Student: Which surface of the target, a DinB-like domain-containing protein, does this 88-residue minibinder cover?

The target sequence is: MELLIKELKKLLIGGGAHVGLKDAAADIPFAMLGERPHGLPYSIWQLVEHIRIAQWDMLEFSKDGNHKSPKWPDEYWPEENAPADKNSWDKTLKQIDDDLNEFIELIQKRDLYEPIPHGSGQNILREAFQIADHAAYHIAEIVVIRRLLGIWK

The starting binder is: GRGSRSPEEDRELARELDDLVDHLDPDDSALPLLGIRLILRAGLPGSPQLVVRVIRASRDPPHFRAAALALARAMGYDAPALRIIAAA

In silico complex, binder last:
């Protein structure tokens, strides 16, 4: 189990074969966080905040039978295309890190295969895979936006 | 990335992945592929055979076989391994 959990941590953090969120969201000019080039439906801010909300939702669901998920789909997305200020941007990035670290601690303590009692058959393995897969999908979109804006290294 | 597991660690990971395969719900649309990705990233000598088990247990073996081949090629698996997966 210890070695499988190490492999799951690699998937959750990213940065192996594919860029992780930390690198995808690094060194972005604040003024560009709200841009939606070429008619694309989401800005970098919207995608990063969407990653945060979904990851937070899956973490809290895994912890707490009284957790109430946001209303799908609108409450999984911010209304504005840009963060209110740099402090809001920095807080979103920090919260993603803090929640991910909390989830990584959780998977080390829980039976990965035991159904979450208040779920519909989900187990911690399912949640770990979903967090990693959902983030990777939207990280790829962030990189595409950065390439289109000329701010990808 | 830190590809220096001991032979004992490889055997233990192989046992852990064998157990994982038995816990991948075949009715889940996402779990088989995510499990295949994890198994291939682990890079064990038996990883292709574990992937075959996931493909064969799935609800859509042709789909997961094609996805597994694409992943294995991208990760640099050799022709014998690709042949094993293709025969799933």
């Amino acid at each position: 189990m210890e070695l499988l959990i190490k492999e799951l941590k690699k998937l959750l953090i990213g940065g192996g074969a594919h860029v992780g969120l930390k690198d995808a969201a690094a060194d972005i000019p604040f003024a560009m966080l709200g841009e939606r080039p070429h008619g694309l439906p989401y800005s970098i801010w919207q995608l990063v905040e969407h990653i945060r909300i979904a990851q937070w939702d899956m973490l809290e669901f895994s912890k707490d039978g009284n957790h109430k998920s946001p209303k799908w789909p609108d409450e999984y997305w911010p209304e504005e295309n840009a963060p209110a200020d740099k402090n809001s941007w920095d807080k979103t990035l920090k919260q993603i890190d803090d929640d991910l670290n909390e989830f990584i601690e959780l998977i080390q303590k829980r039976d990965l295969y035991e159904p979450i009692p208040h779920g519909s058959g989900q187990n911690i393995l399912r949640e770990a895979f979903q967090i990693a897969d959902h983030a990777a999908y939207h990280i790829a979109e962030i990189v595409v936006i950065r390439r289109l804006l000329g701010i990808w290294k | 990335g830190r590809g220096s597991r001991s032979p004992e660690e490889d055997r233990e990971l192989a046992r852990e992945l064998d157990d994982l395969v038995d816990h991948l719900d075949p009715d889940d649309s996402a779990l088989p592929l995510l499990g295949i990705r994890l198994i291939l990233r682990a890079g064990l000598p038996g990883s292709p055979q574990l992937v075959v088990r996931v493909i064969r247990a799935s609800r859509d073996p042709p789909h997961f076989r094609a996805a597994a081949l694409a992943l294995a090629r991208a990760m640099g698996y050799d022709a014998p391994a690709l042949r094993i997966i293709a025969a799933a």

Tutor: It covers a mostly helical surface, where the target's nonpolar L3, L4, L11, L125 and F129 lie alongside its charged E7, R126 and D133, with Y113 on a loop. The binder meets this patch mainly through helices 1 and 2. All the structures we discuss, and all verdicts on binding, are computed rather than measured. Each step is compared with the baseline, the best design so far.

Student: The binder's R41, in helix 2, rests against target L11. Where does R41Q belong: stronger binder, weaker binder, or no change?

Tutor: Stronger binder, by prediction, so it becomes the baseline. Q41 hydrogen-bonds to both the backbone and side chain of target E7, and binder L38 gains contact with target L8. The shorter, neutral amide probably fits here better than a long arginine.

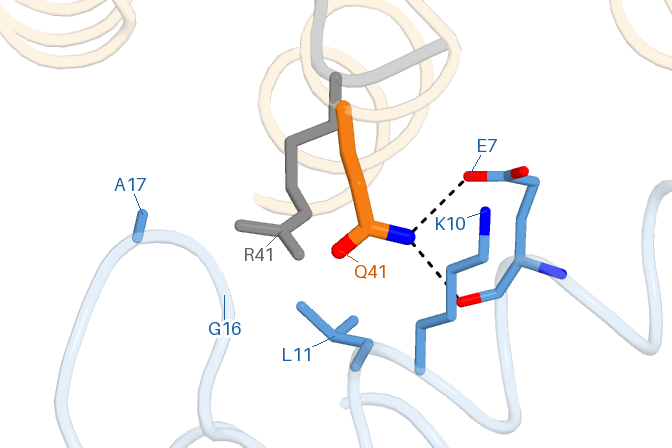
R41Q near target E7, K10, L11 and A17, with the old side chain gray, the new one orange and target residues blue. The close-ups each come from a single predicted structure, whose polar contacts are dashed; the text goes by what most predictions agree on, which may be fewer bonds.

Student: A30, in the same helix, only grazes target Q130. What happens to binding in the A30I variant?

Tutor: It likely stays put, so A30 remains. Isoleucine packs against target R126 and Q130, but a nonpolar group may gain little from such polar neighbors.

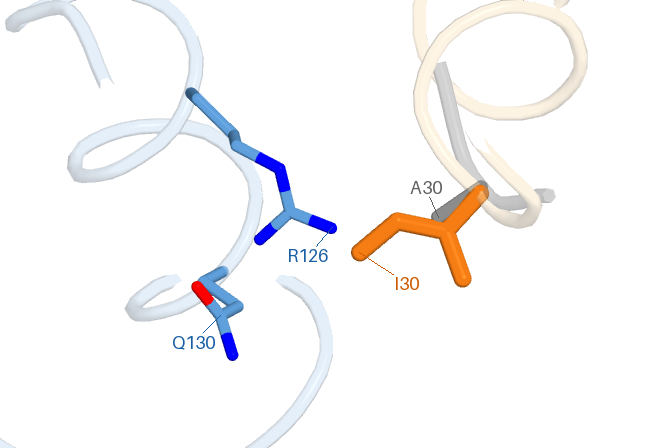
A30I beside target R126 and Q130.

Student: Binder A42, also in helix 2, brushes target E7. How's binding affected by A42K?

Tutor: Very negatively, in the prediction. No reliable bound arrangement emerges, so there are no new contacts to inspect. Lysine might seem a natural partner for glutamate, but there may be no room for it.

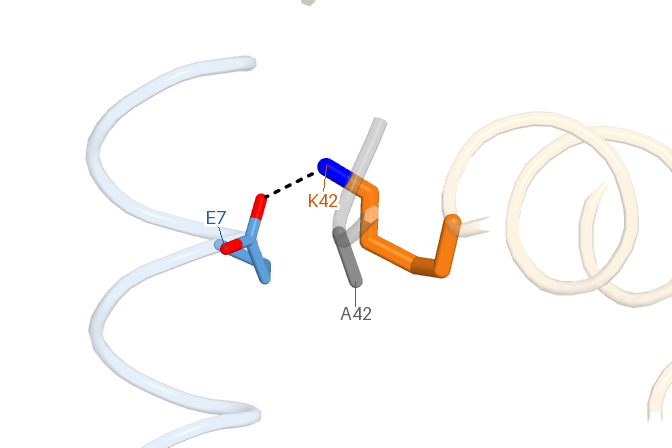
A42K beside target E7.

Student: In the baseline, R37 of helix 2 forms a salt bridge with target D133. True or false: the R37Y variant binds less tightly than the baseline does.

Tutor: True, it is predicted to bind less tightly. Tyrosine lies against target L11, but the salt bridge is gone, and other contacts shift, with binder L31 losing target F129. The new packing apparently cannot repay those losses.

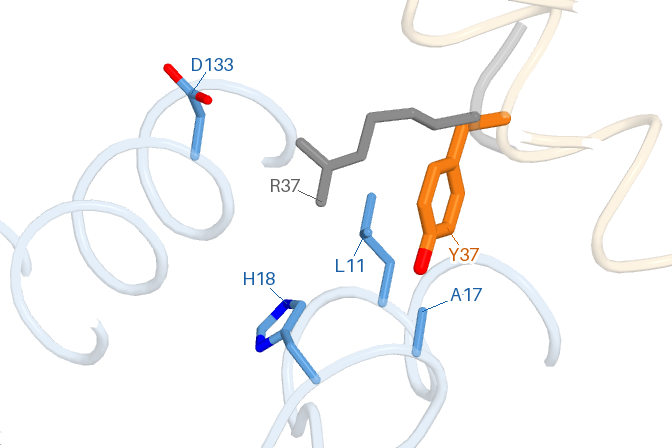
R37Y among target L11, A17, H18 and D133.

Student: H23, in binder helix 1, leans on target Y113. Would H23I be a step backward?

Tutor: Yes, predicted binding worsens sharply, and the binder can't be placed with confidence. Perhaps the flat, polar histidine ring suits the tyrosine in a way that a branched aliphatic group cannot.

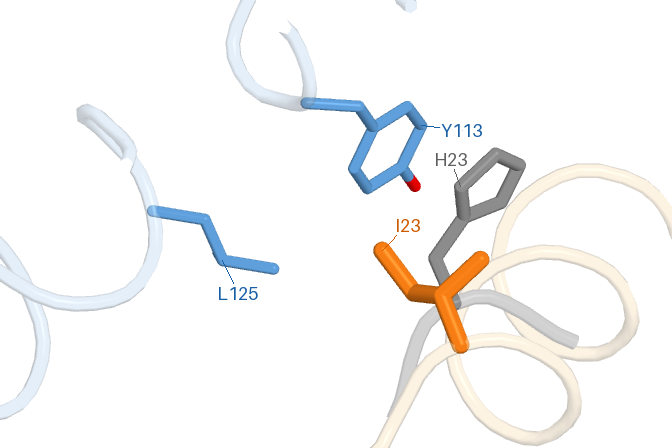
H23I near target Y113 and L125.

Student: E9, in that helix too, touches target L3. Is E9Q worth synthesizing if my goal is tighter binding?

Tutor: Probably not; modelled binding looks unchanged, and E9 stays. The similarly sized glutamine still touches L3, suggesting that this contact doesn't need the charge.

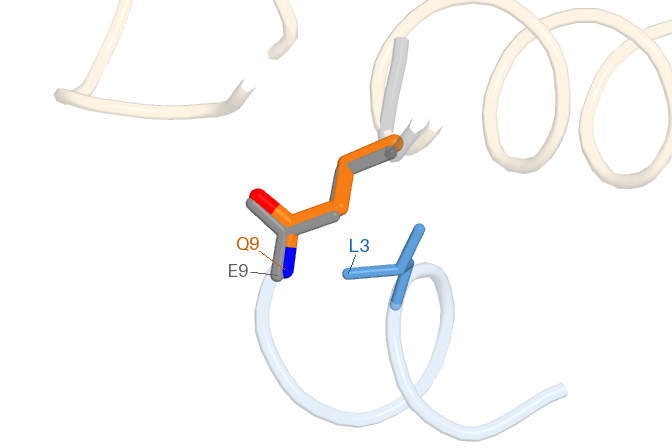
E9Q beside target L3.

Student: Back to binder A42 and its light contact with target E7. Which bin does A42R fall in: stronger, weaker or unchanged?

Tutor: Much weaker, by prediction, with no convincing complex. Arginine and lysine are both long and positive, so crowding is a plausible cause, though these variants don't separate size from charge.

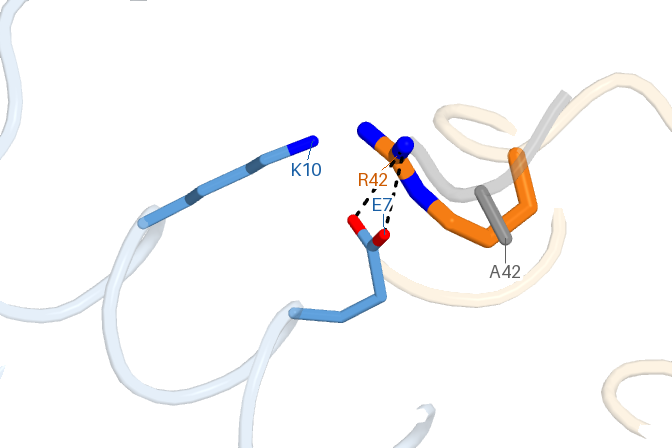
A42R near target E7 and K10.

Student: And binder H23, against target Y113: what happens to binding with H23L?

Tutor: It likely goes far down, again without a trustworthy bound structure. Leucine branches differently from isoleucine yet fares as badly, which suggests that hydrophobicity alone can't replace histidine's ring or polarity.

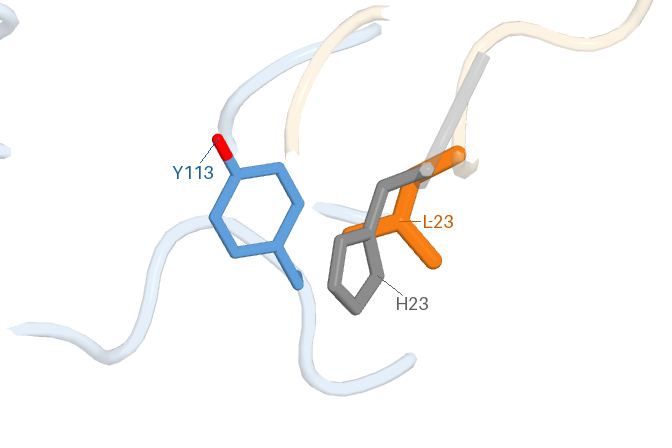
H23L beside target Y113.

Student: P7, in binder helix 1, has no lasting contact with the target. How's binding affected by P7S?

Tutor: It isn't, really, as computed. Serine makes no consistent contact either, which probably explains the indifference, although binder L20 picks up target Y113. The baseline still carries only R41Q.

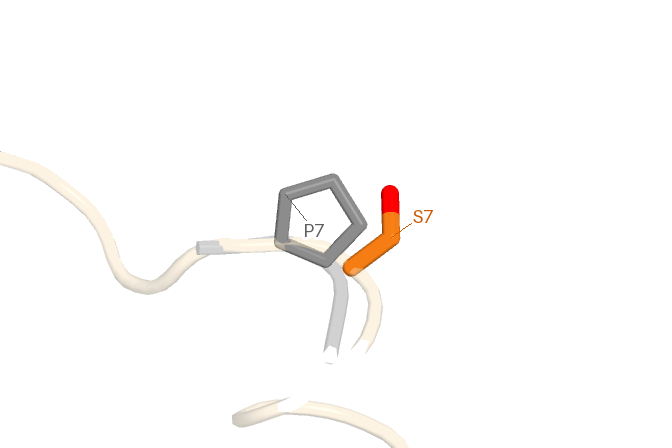
P7S, with no target residue close enough to draw.

Student: Binder L13, in helix 1, sits against target L3 and E7. True or false: L13F binds less tightly than the baseline.

Tutor: True, it is expected to be weaker. Phenylalanine keeps those partners and reaches target L4, while binder E16 shifts its packing from L4 to L3. The larger ring may disturb its neighbor's fit.

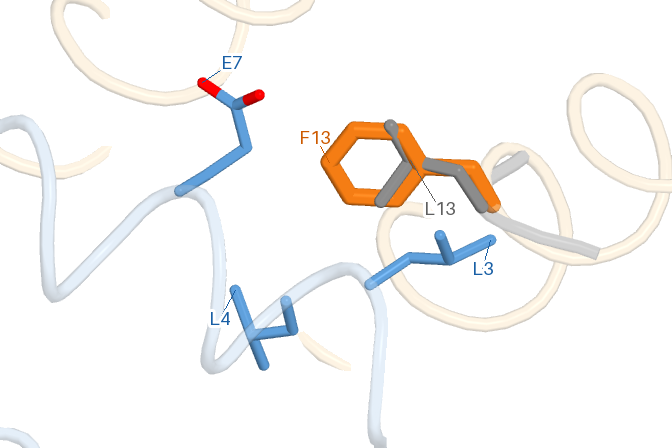
L13F among target L3, L4 and E7.

Student: Further along that helix, L20 contacts target L4 and L125. Would L20F set the binder back?

Tutor: Yes, computed binding worsens. The ring retains both partners and adds target F129, so the contacts alone don't explain the loss. This space may simply fit leucine better than a rigid aromatic group.

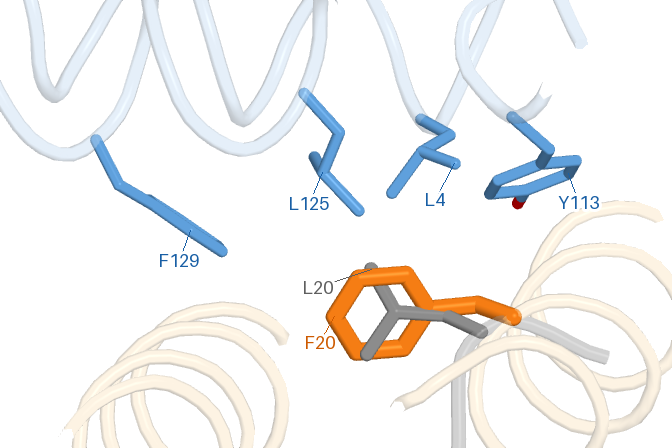
L20F among target L4, Y113, L125 and F129.

Student: L34, in binder helix 2, lies against target F129 and D133. Is L34M worth making for tighter binding?

Tutor: Yes, likely worth it: the predicted gain is large, and L34M joins the baseline. Methionine keeps those contacts and reaches target L11. Elsewhere, binder D28 packs against target R126 and binder M75 against target A17, while binder E16 loses its hydrogen bond to the target's L3 backbone. A flexible, unbranched side chain may let the surfaces settle together better.

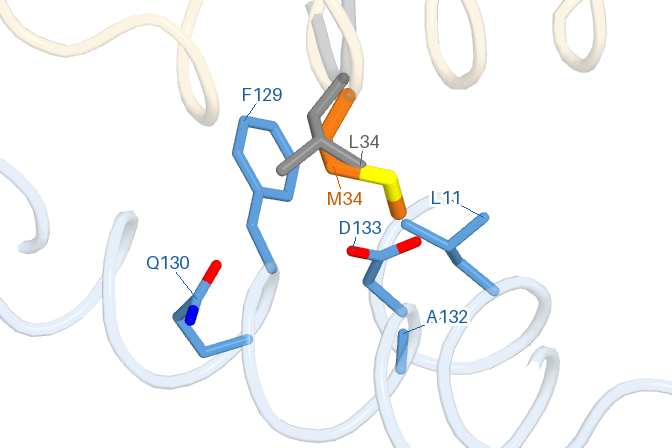
L34M among target L11, F129, A132 and D133.

Student: Binder E12, in helix 1, packs against target L3. How would you sort E12F: stronger, weaker or no change?

Tutor: Weaker, in the prediction, so E12 stays. Despite being hydrophobic, phenylalanine hardly reaches L3. It probably leaves its ring exposed to water, where glutamate is more comfortable.

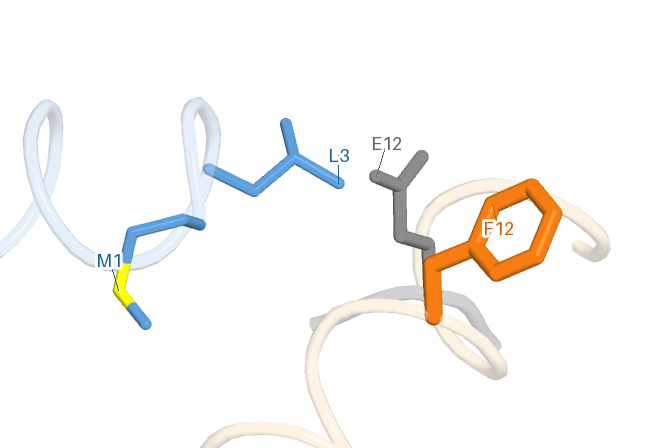
E12F near target M1 and L3.

Student: The baseline's M34 touches target L11, F129 and D133. What happens to binding with M34S?

Tutor: It likely stays about level, and M34 is retained. Serine keeps only F129, while binder Q41 gains target K10. Since so small a residue does about as well, methionine's extra packing is unlikely to explain its advantage over leucine. Removing an awkwardly fitting leucine would account for both results.

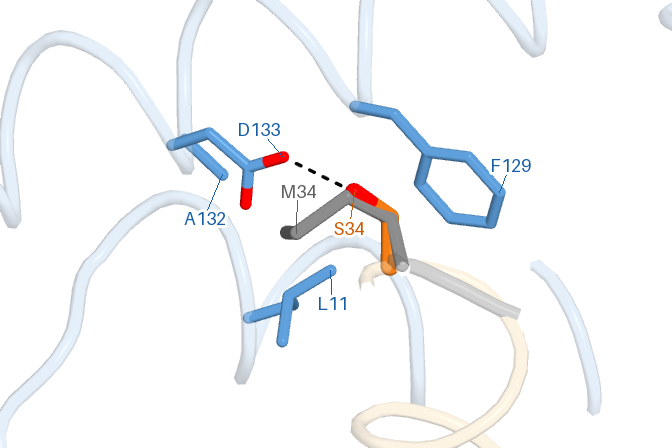
M34S among target L11, F129, A132 and D133.

Student: L71, in binder helix 4, makes no stable target contact. How's binding affected by L71D?

Tutor: Positively, by prediction, so the substitution is carried forward. D71 hydrogen-bonds to H18 in a target loop, and binder Q41 gains contact with target K10. Aspartate is a good hydrogen-bond acceptor, and it plausibly gives the histidine a partner that leucine could not be.

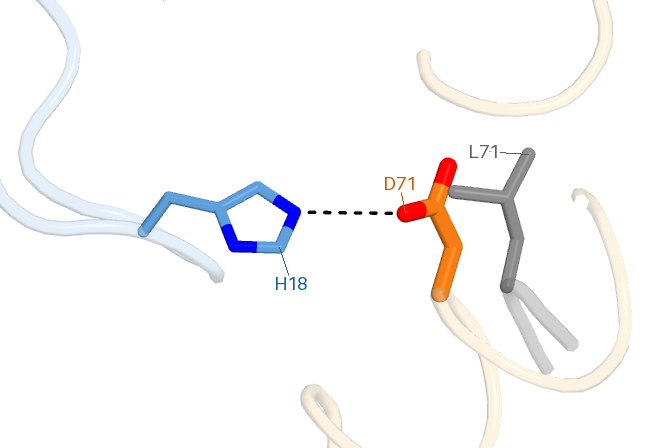
L71D beside target H18.

Student: Which design comes out best overall?

Tutor: The one carrying R41Q, L34M and L71D. It is predicted to bind far better than the start, with a confidently modelled interface.

Its sequence is: GRGSRSPEEDRELARELDDLVDHLDPDDSALPLMGIRLILQAGLPGSPQLVVRVIRASRDPPHFRAAALADARAMGYDAPALRIIAAA

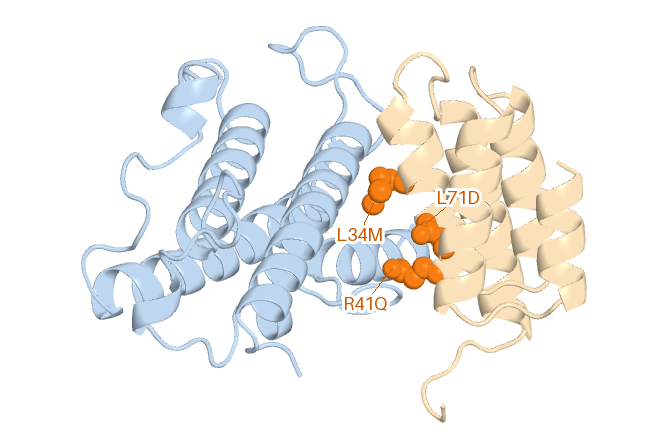
The whole final complex, with the target pale blue, the binder pale orange and side chains that differ from the start as orange spheres.

Student: So what does this target want from a binder?

Tutor: The predictions favor moderately sized nonpolar side chains over its hydrophobic patch: binder L13 on target L3, and binder L20 on target L4 and L125. Binder L31 and L38 cover target F129, binder E16 hydrogen-bonds to the backbone of target M1 and L4, and binder R5 and D28 form salt bridges with target E7 and R126, though no substitution tests those positions.

Around that patch, they favor well-matched polar residues on the binder: glutamine at 41 for target E7, aspartate at 71 for target H18, and histidine at 23 for target Y113. Position 34 does better with methionine or serine than with leucine. Position 37 prefers arginine to tyrosine, although in the final design it rests on target L11 without the earlier salt bridge. Position 42 is best left as alanine.

They disfavor long positive side chains at 42, branched aliphatic ones at 23, and phenylalanine at 12, 13 or 20. On this surface, predicted binding seems to depend more on fit and polar pairing than on added bulk.